# Designing a nanobody against a DtxR family repressor

The starting design is a 117-residue nanobody that sits against helices of a DtxR family iron (metal) dependent repressor from Natronococcus.

Target sequence: MTTVAMEDYLKAIYHGQQETDGRVQTSAVAAHLGVSLPSVSAMFRRLEHRGLVEHQKYRGVTLTAEGQQIAVETVRHCLLLEAYLTKFLDHPDQAAHKEADQLEHHISEKFAEQIRDALDDQ

Starting nanobody: QVQLQESGGGLVQPGGSLRLSCAASGSISSLDVLGWYRQAPGKQRELVAAILSSGSTKYADSVKGRFTISRDNAKNTVYLQMNSLKPEDTAVYYCTADNWDQAIRYWGQGTQVTVSS

Predicted starting complex, target first:
């Protein structure tokens, strides 16, 4: 089971890969998450030990298939929650995104599917 | 991959109107949410309007009654009609499109809207 911190890092790496040719640098993740370079390096080692990222030469990482699956699931949960909060609960845009970011780690796939079904039932 | 390109921004006087367009390189009928965000200088990017594939719409409180989001699936284009513009509407406006299954939000490059006398 991955921790909230691990999922936040995997999501950051996934977003970084969309903006590059696939390799994401330690400094990019540190800037994105607002954490120190040593903290990022330590987490990359933990993620690599778990088989969720691979180190590349010259200070970068890529997601493994398993790491990408976790990242994609986390982002999908966020997008669905954001849409739900926006459509049904009348959250201000900033509040809906922030709330979705917090909740994304804590919902089941079954609950996410129920959210999607509710969004589609219009 | 979907590419989004905004157009229709510009300088307008208070009380004026603009219509923003966002052309997509691929079909928008398969996308789950189409939206408009804006970012004013020194502020965080905020949602302005969204339209779900169901047709449901949502607007920021600050633009309700003045702005209308719509879509034309045949032209792969989403629109933002902006009426009764105010100086606080001055921002760069970004078009977005969400694909839930692929866990991605596509962003356009942005178009500047300036409301000033």
């Amino acid at each position: 089971m991955t921790t909230v911190a691990m999922e936040d890092y995997l999501k950051a790496i996934y977003h970084g890969q969309q903006e590059t040719d696939g390799r994401v640098q330690t400094s990019a993740v540190a800037a994105h998450l607002g954490v120190s370079l040593p903290s990022v390096s330590a987490m990359f080692r933990r993620l690599e030990h778990r088989g969720l990222v691979e180190h590349q030469k010259y200070r970068g990482v890529t997601l493994t298939a398993e790491g990408q699956q976790i990242a994609v699931e986390t982002v999908r949960h966020c997008l669905l929650l954001e849409a739900y909060l926006t459509k049904f609960l009348d959250h201000p845009d900033q509040a809906a995104h922030k709330e979705a970011d917090q909740l994304e780690h804590h919902i089941s796939e079954k609950f996410a599917e129920q959210i999607r079904d509710a969004l589609d039932d219009q | 991959q979907v590419q989004l390109q905004e157009s229709g921004g510009g300088l307008v006087q208070p009380g004026g109107s603009l219509r923003l367009s966002c052309a997509a390189s691929g079909s928008i009928s398969s996308l789950d949410v189409l939206g408009w965000y804006r970012q004013a200088p020194g502020k965080q990017r905020e949602l302005v309007a969204a339209i779900l594939s169901s047709g449901s719409t949502k607007y920021a409180d600050s633009v309700k009654g003045r702005f209308t989001i719509s879509r034309d699936n045949a032209k792969n284009t989403v629109y933002l009609q902006m009426n009764s513009l105010k100086p606080e509407d001055t921002a760069v406006y970004y078009c977005t499109a969400d694909n839930w299954d692929q866990a991605i939000r596509y962003w356009g490059q942005g178009t500047q809207v300036t409301v000033s006398s």

Numbering is sequential along each chain, rather than by an antibody scheme. All structures are computed, and each effect comes from comparing modelled interfaces, not from measurement.

In CDR3, Trp100 lies against the target's Leu79, Leu80, Arg116 and Leu119, and Ala103 against Val72, Val75 and Arg76. Salt bridges join the binder's Asp32 and Asp101 to Arg116, its Arg105 to Glu82 and its Lys58 to Asp90. CDR2 also meets the target's Thr86, Lys87 and Gln122, while the framework reaches Asp93 and Gln94.

Each step modifies the incumbent, the best design so far, and is compared with it.

## Step 1

Problem: What does D32F do in CDR1?

Solution: Predicted affinity falls sharply. Asp32 pairs with the target's Arg116, whereas the phenylalanine variant has no reliable pose. An uncharged ring cannot replace the salt bridge, which may explain the loss.

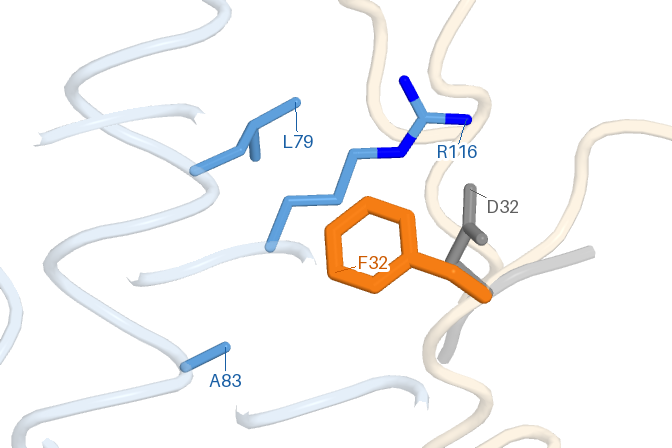
D32F near the target's Leu79, Ala83 and Arg116, with the old side chain gray, the new one orange and target residues blue. Here and below, any dashes link polar atoms that lie close in one sampled model; the text goes by what most predictions agree on, which may be fewer bonds.

## Step 2

Problem: How does R105I fare in CDR3?

Solution: Predicted binding is far weaker, with no dependable placement. Arg105 carries a positive charge out to the target's Glu82, and isoleucine probably fails for lack of both charge and reach.

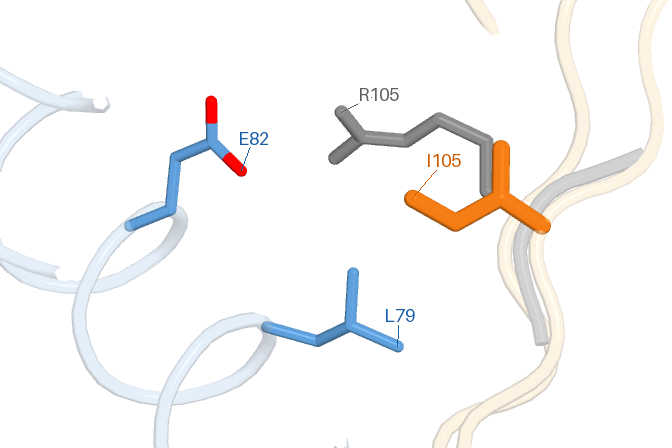
R105I, overlaid on the incumbent's pose, near the target's Leu79 and Glu82.

## Step 3

Problem: What follows from S54P/R105Y?

Solution: The pair is expected to reduce affinity greatly, and its pose is uncertain. Proline stiffens CDR2 where Ser54 meets the target's Gln122, while tyrosine removes the salt bridge to Glu82. Step 2 suggests that losing Arg105 could suffice, so proline's effect is unknown.

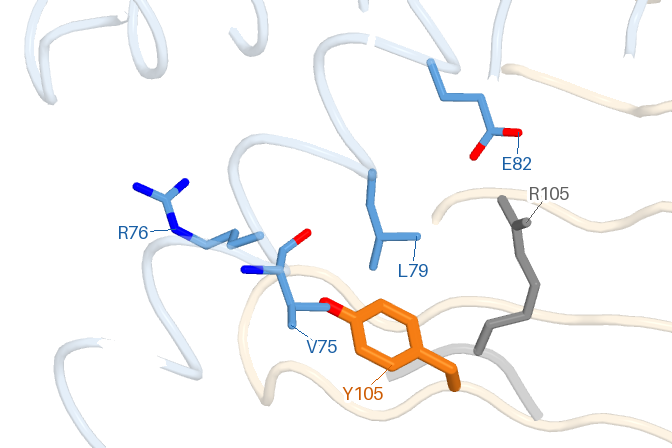
R105Y, overlaid on the incumbent's pose, near the target's Val75, Arg76, Leu79 and Glu82.

## Step 4

Problem: What happens with A103G in CDR3?

Solution: Predicted affinity rises, and this becomes the incumbent. Ala103 presses against the target's Val72, Val75 and Arg76; glycine only grazes these, along with Tyr14 and Leu79. Dropping the methyl group may relieve crowding or let the loop bend more comfortably.

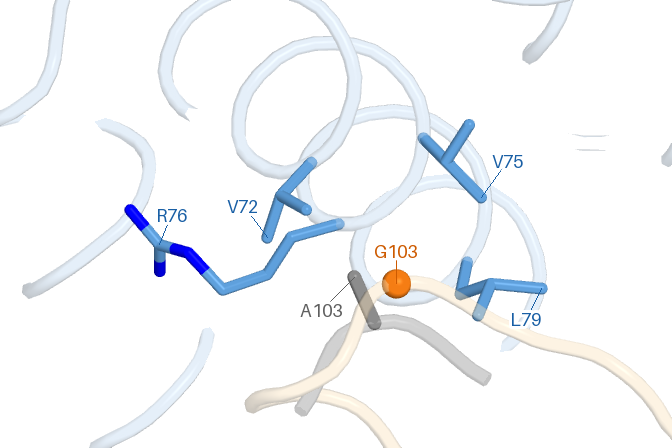
A103G beside the target's Val72, Val75, Arg76 and Leu79.

## Step 5

Problem: What is the effect of W100D in CDR3?

Solution: Predicted affinity drops steeply, and no convincing pose emerges. Tryptophan covers the target's Leu79, Leu80, Arg116 and Leu119. Small, charged aspartate presumably suits this largely hydrophobic patch poorly, despite the nearby arginine.

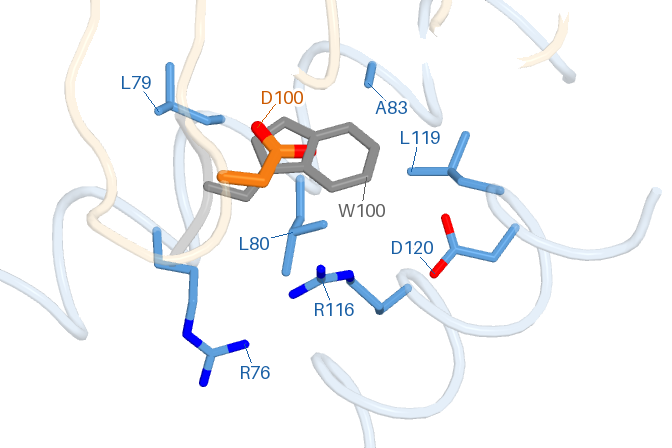
W100D, overlaid on the incumbent's pose, near the target's Leu79, Leu80, Arg116 and Leu119.

## Step 6

Problem: How does CDR3 respond to Q102L/R105T?

Solution: Predicted binding is much weaker, and the placement unreliable. Gln102 hydrogen-bonds to the target's Tyr14 through its backbone, which leucine could also do. Losing Arg105, which rests on Leu79 and pairs with Glu82, is the likelier cause, though this step cannot separate them.

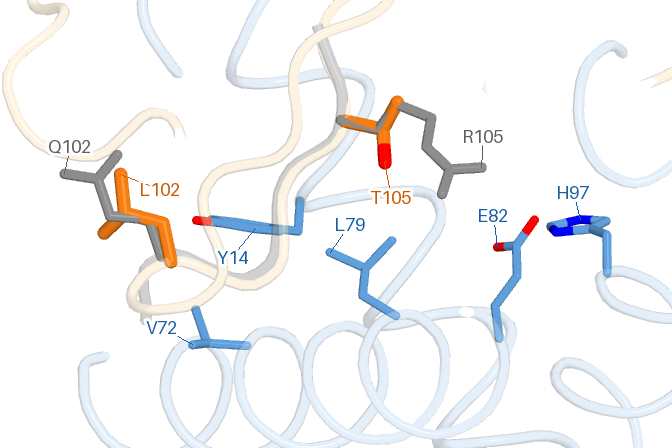
Q102L/R105T, overlaid on the incumbent's pose, near the target's Tyr14, Leu79 and Glu82.

## Step 7

Problem: What does D32L do in CDR1?

Solution: It is expected to reduce affinity severely, leaving no trustworthy pose. Asp32 only brushes the target's Arg116 in this incumbent, so direct contact explains little. With both leucine and phenylalanine faring badly, the site seems to prefer negative charge to hydrophobic bulk.

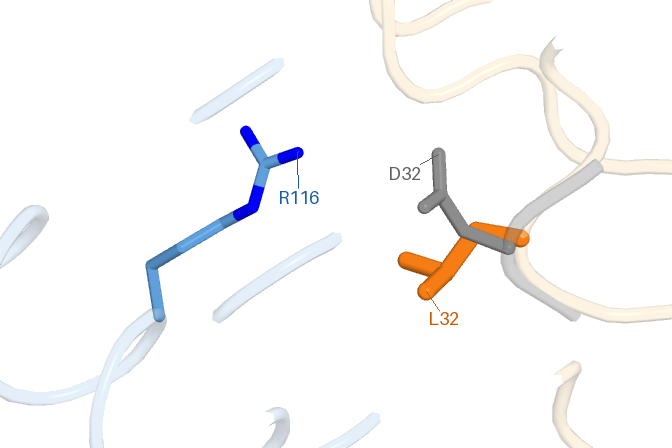
D32L, overlaid on the incumbent's pose, near the target's Arg116.

## Step 8

Problem: How does S54G fare in CDR2?

Solution: Predicted binding is stronger, so Gly54 joins Gly103 in the incumbent. Serine's contact with the target's Gln122 disappears, as does the binder's Leu47 packing against Asp93. These losses do not explain the gain; glycine may simply ease the CDR2 turn.

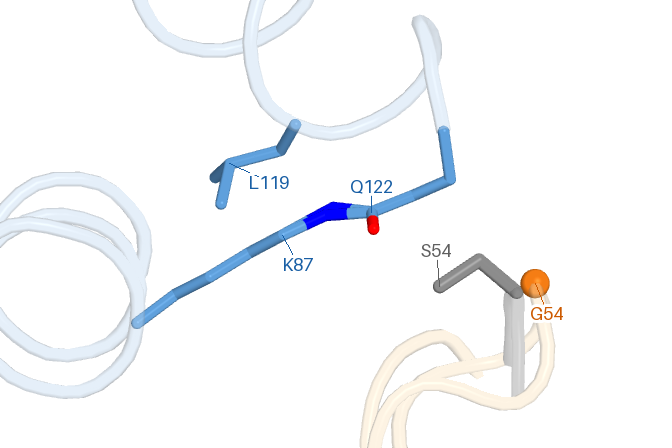
S54G near the target's Lys87, Leu119 and Gln122.

## Step 9

Problem: What comes of Y59F/G103A?

Solution: Predicted affinity falls. Neither side chain at position 59 in CDR2 steadily touches the target. Ala103 regains its packing against Val72, Val75 and Arg76, and the binder's Ser56 now meets Lys87. Step 4 points to alanine as the cost, although Y59F may contribute.

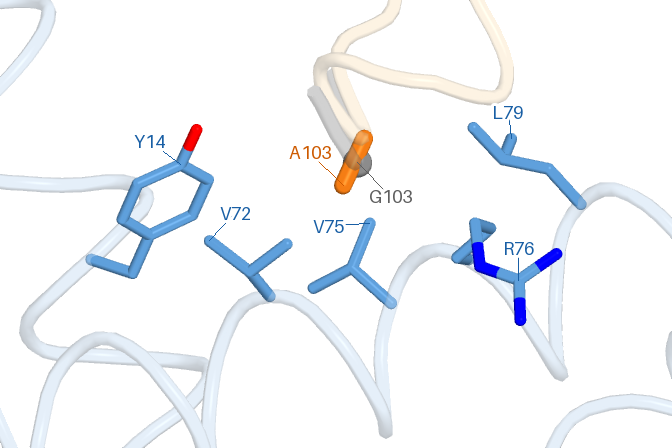
G103A beside the target's Val72, Val75, Arg76 and Leu79.

## Step 10

Problem: What does Y59W/D101Y do?

Solution: Predicted binding weakens drastically, and the pose becomes uncertain. Tyr59 has no steady target contact to lose, but Asp101 in CDR3 forms a salt bridge with the target's Arg116. Losing it plausibly hurts, though either larger ring could also disturb the fit.

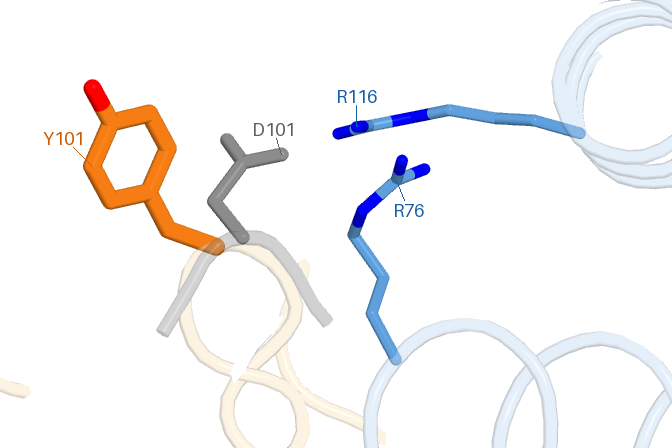
D101Y, overlaid on the incumbent's pose, near the target's Arg76 and Arg116.

## Step 11

Problem: And what about Y59V/D101S?

Solution: A large fall in predicted affinity results. Val59 makes no steady contact, and Ser101 merely skims the target's Val72 and Arg76, without the bridge to Arg116. Poor results with both small and large replacements suggest that charge matters at 101, but position 59 changes both times.

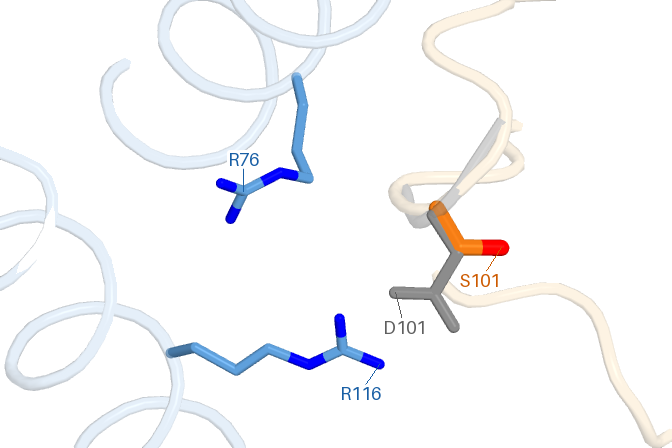
D101S near the target's Arg76 and Arg116.

## Step 12

Problem: How does D98L/W100M fare in CDR3?

Solution: Predicted affinity plunges, with no secure pose. Asp98 has only slight contact with the target's Leu79, but could help shape the loop. Methionine is hydrophobic yet lacks the flat face Trp100 offers the target's leucines. Either substitution may be responsible.

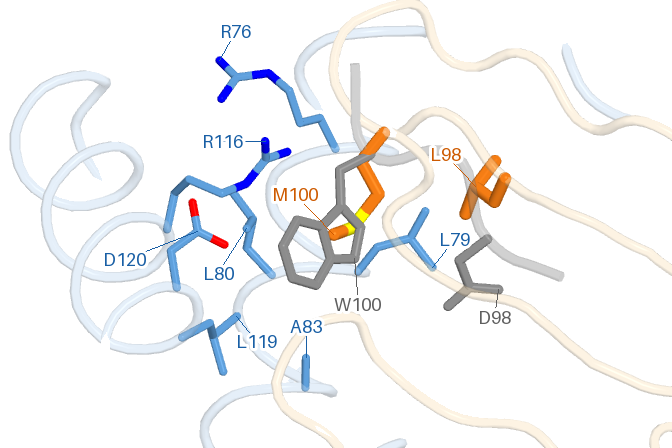
D98L/W100M near the target's Leu79, Leu80, Arg116 and Leu119.

## Step 13

Problem: What follows from L52Y/W100F?

Solution: The pair is expected to enhance affinity and enters the incumbent. In CDR2, Leu52 lightly touches the target's Lys87 and Leu119, whereas tyrosine lies firmly against Lys87. Phe100 keeps tryptophan's partners, suggesting that a smaller aromatic ring suffices.

The binder's Asp32 regains its bridge to Arg116, though close to the like-charged Asp120. Its Leu47 gains a backbone hydrogen bond to Asp93, and its Lys58 leaves Thr86. Neither substitution can be credited alone.

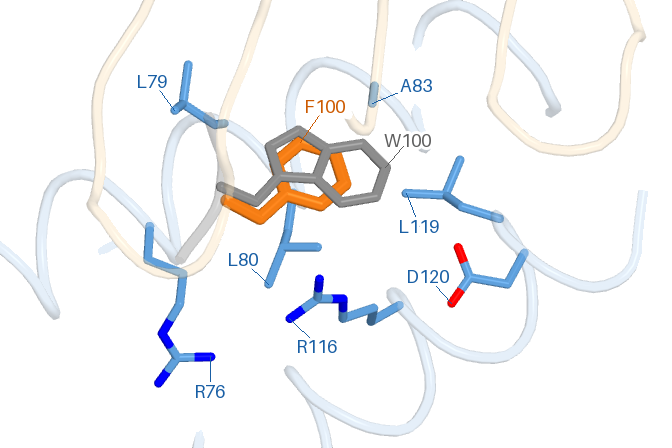
W100F beside the target's Leu79, Leu80, Arg116 and Leu119.

## Step 14

Problem: What does S53K do in CDR2?

Solution: Predicted affinity is essentially unchanged, so the incumbent stays. Ser53 hydrogen-bonds to the target's Asp120, but lysine finds no steady partner despite its complementary charge. The binder's Ser56 also loses its hydrogen bond to the Gln122 backbone. Both bonds appear dispensable.

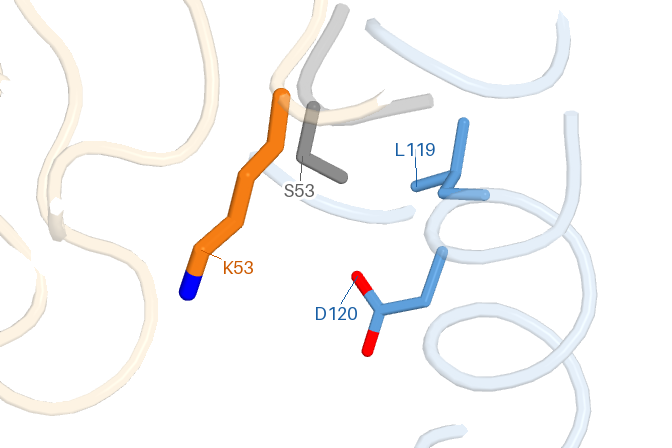
S53K near the target's Leu119 and Asp120.

## Step 15

Problem: What is the effect of V33I in CDR1?

Solution: Predicted binding stays about level, and Val33 is kept. Both side chains just graze the target's Ala83. The binder's Tyr37 gains contact with Asp93 and its Phe100 with Arg76, perhaps offsetting the loss of Leu47's backbone bond to Asp93.

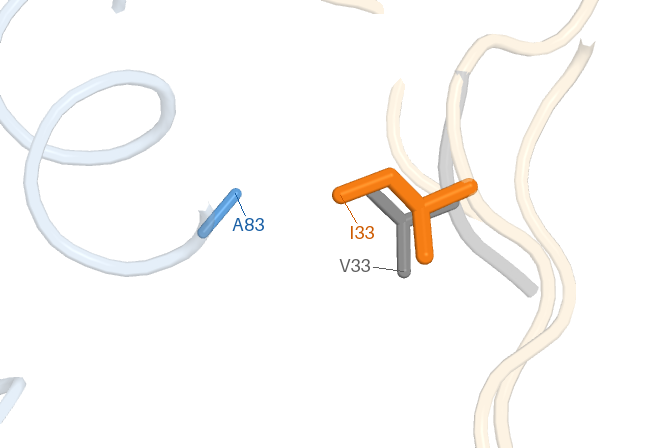
V33I near the target's Ala83.

## Step 16

Problem: How does L31F/S53K fare?

Solution: Predicted affinity holds roughly steady, and neither substitution is retained. Position 31 in CDR1 has no steady target contact before or after. The hydrogen bonds to the target's Asp120 and Gln122 vanish as in step 14.

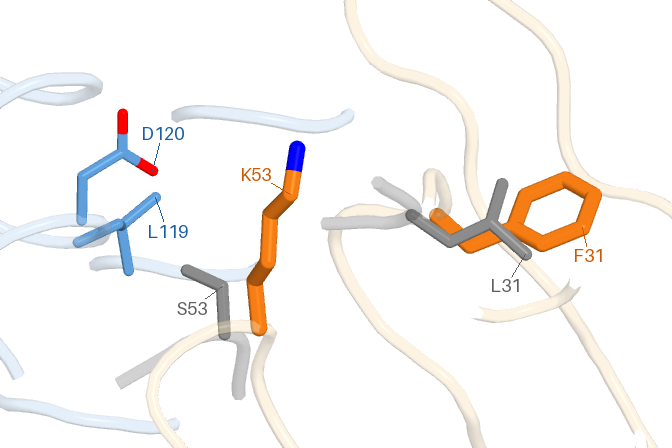
L31F/S53K with the target's Leu119 and Asp120.

## Step 17

Problem: What does L31F do alone?

Solution: Predicted binding is much the same, leaving the incumbent in place. Like leucine, the ring finds no lasting target contact, which probably explains this. The binder's Ser56 again loses its bond to Gln122 without evident cost.

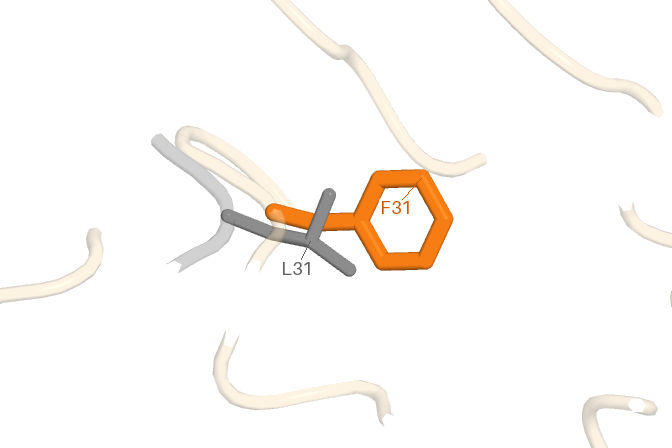
L31F, with no target residue close enough to draw.

## The final design

The overall best comes from step 13 and carries L52Y/S54G/W100F/A103G. Its interface is confidently modelled, and its predicted binding is far stronger than the starting design's.

Final nanobody: QVQLQESGGGLVQPGGSLRLSCAASGSISSLDVLGWYRQAPGKQRELVAAIYSGGSTKYADSVKGRFTISRDNAKNTVYLQMNSLKPEDTAVYYCTADNFDQGIRYWGQGTQVTVSS

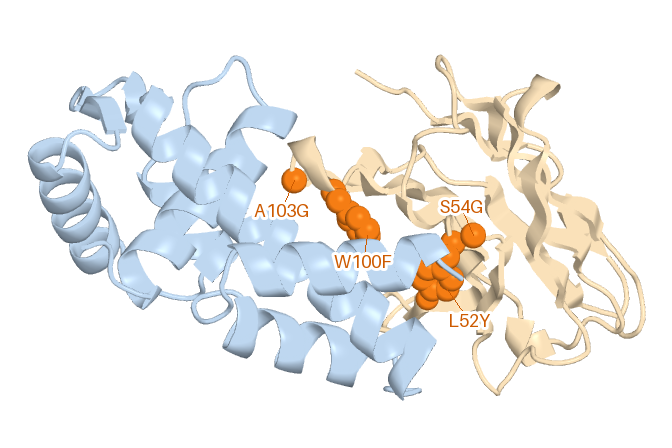
The final complex, with the target pale blue, the binder pale orange and side chains that differ from the start as orange spheres.

## What this target wants

The predictions favor an aromatic side chain at binder position 100, over the target's Leu79, Leu80, Arg116 and Leu119. Around it they favor complementary charges: Asp32 and Asp101 facing the target's Arg116, and Arg105 facing Glu82. Support for Asp101 comes only from paired substitutions.

Glycine is preferred at binder positions 54 and 103, even at the expense of contacts. Tyr52 against the target's Lys87 does well in combination with Phe100. The binder's Lys58 pairs with Asp90, and its Gln102 and Leu47 backbones bond to Tyr14 and Asp93, though their individual importance is untested.

The substitutions tried at 31, 33 and 53 make little predicted difference. The models argue against hydrophobic replacements at 32, uncharged ones at 101 or 105, aspartate at 100, and even alanine's small bulk at 103.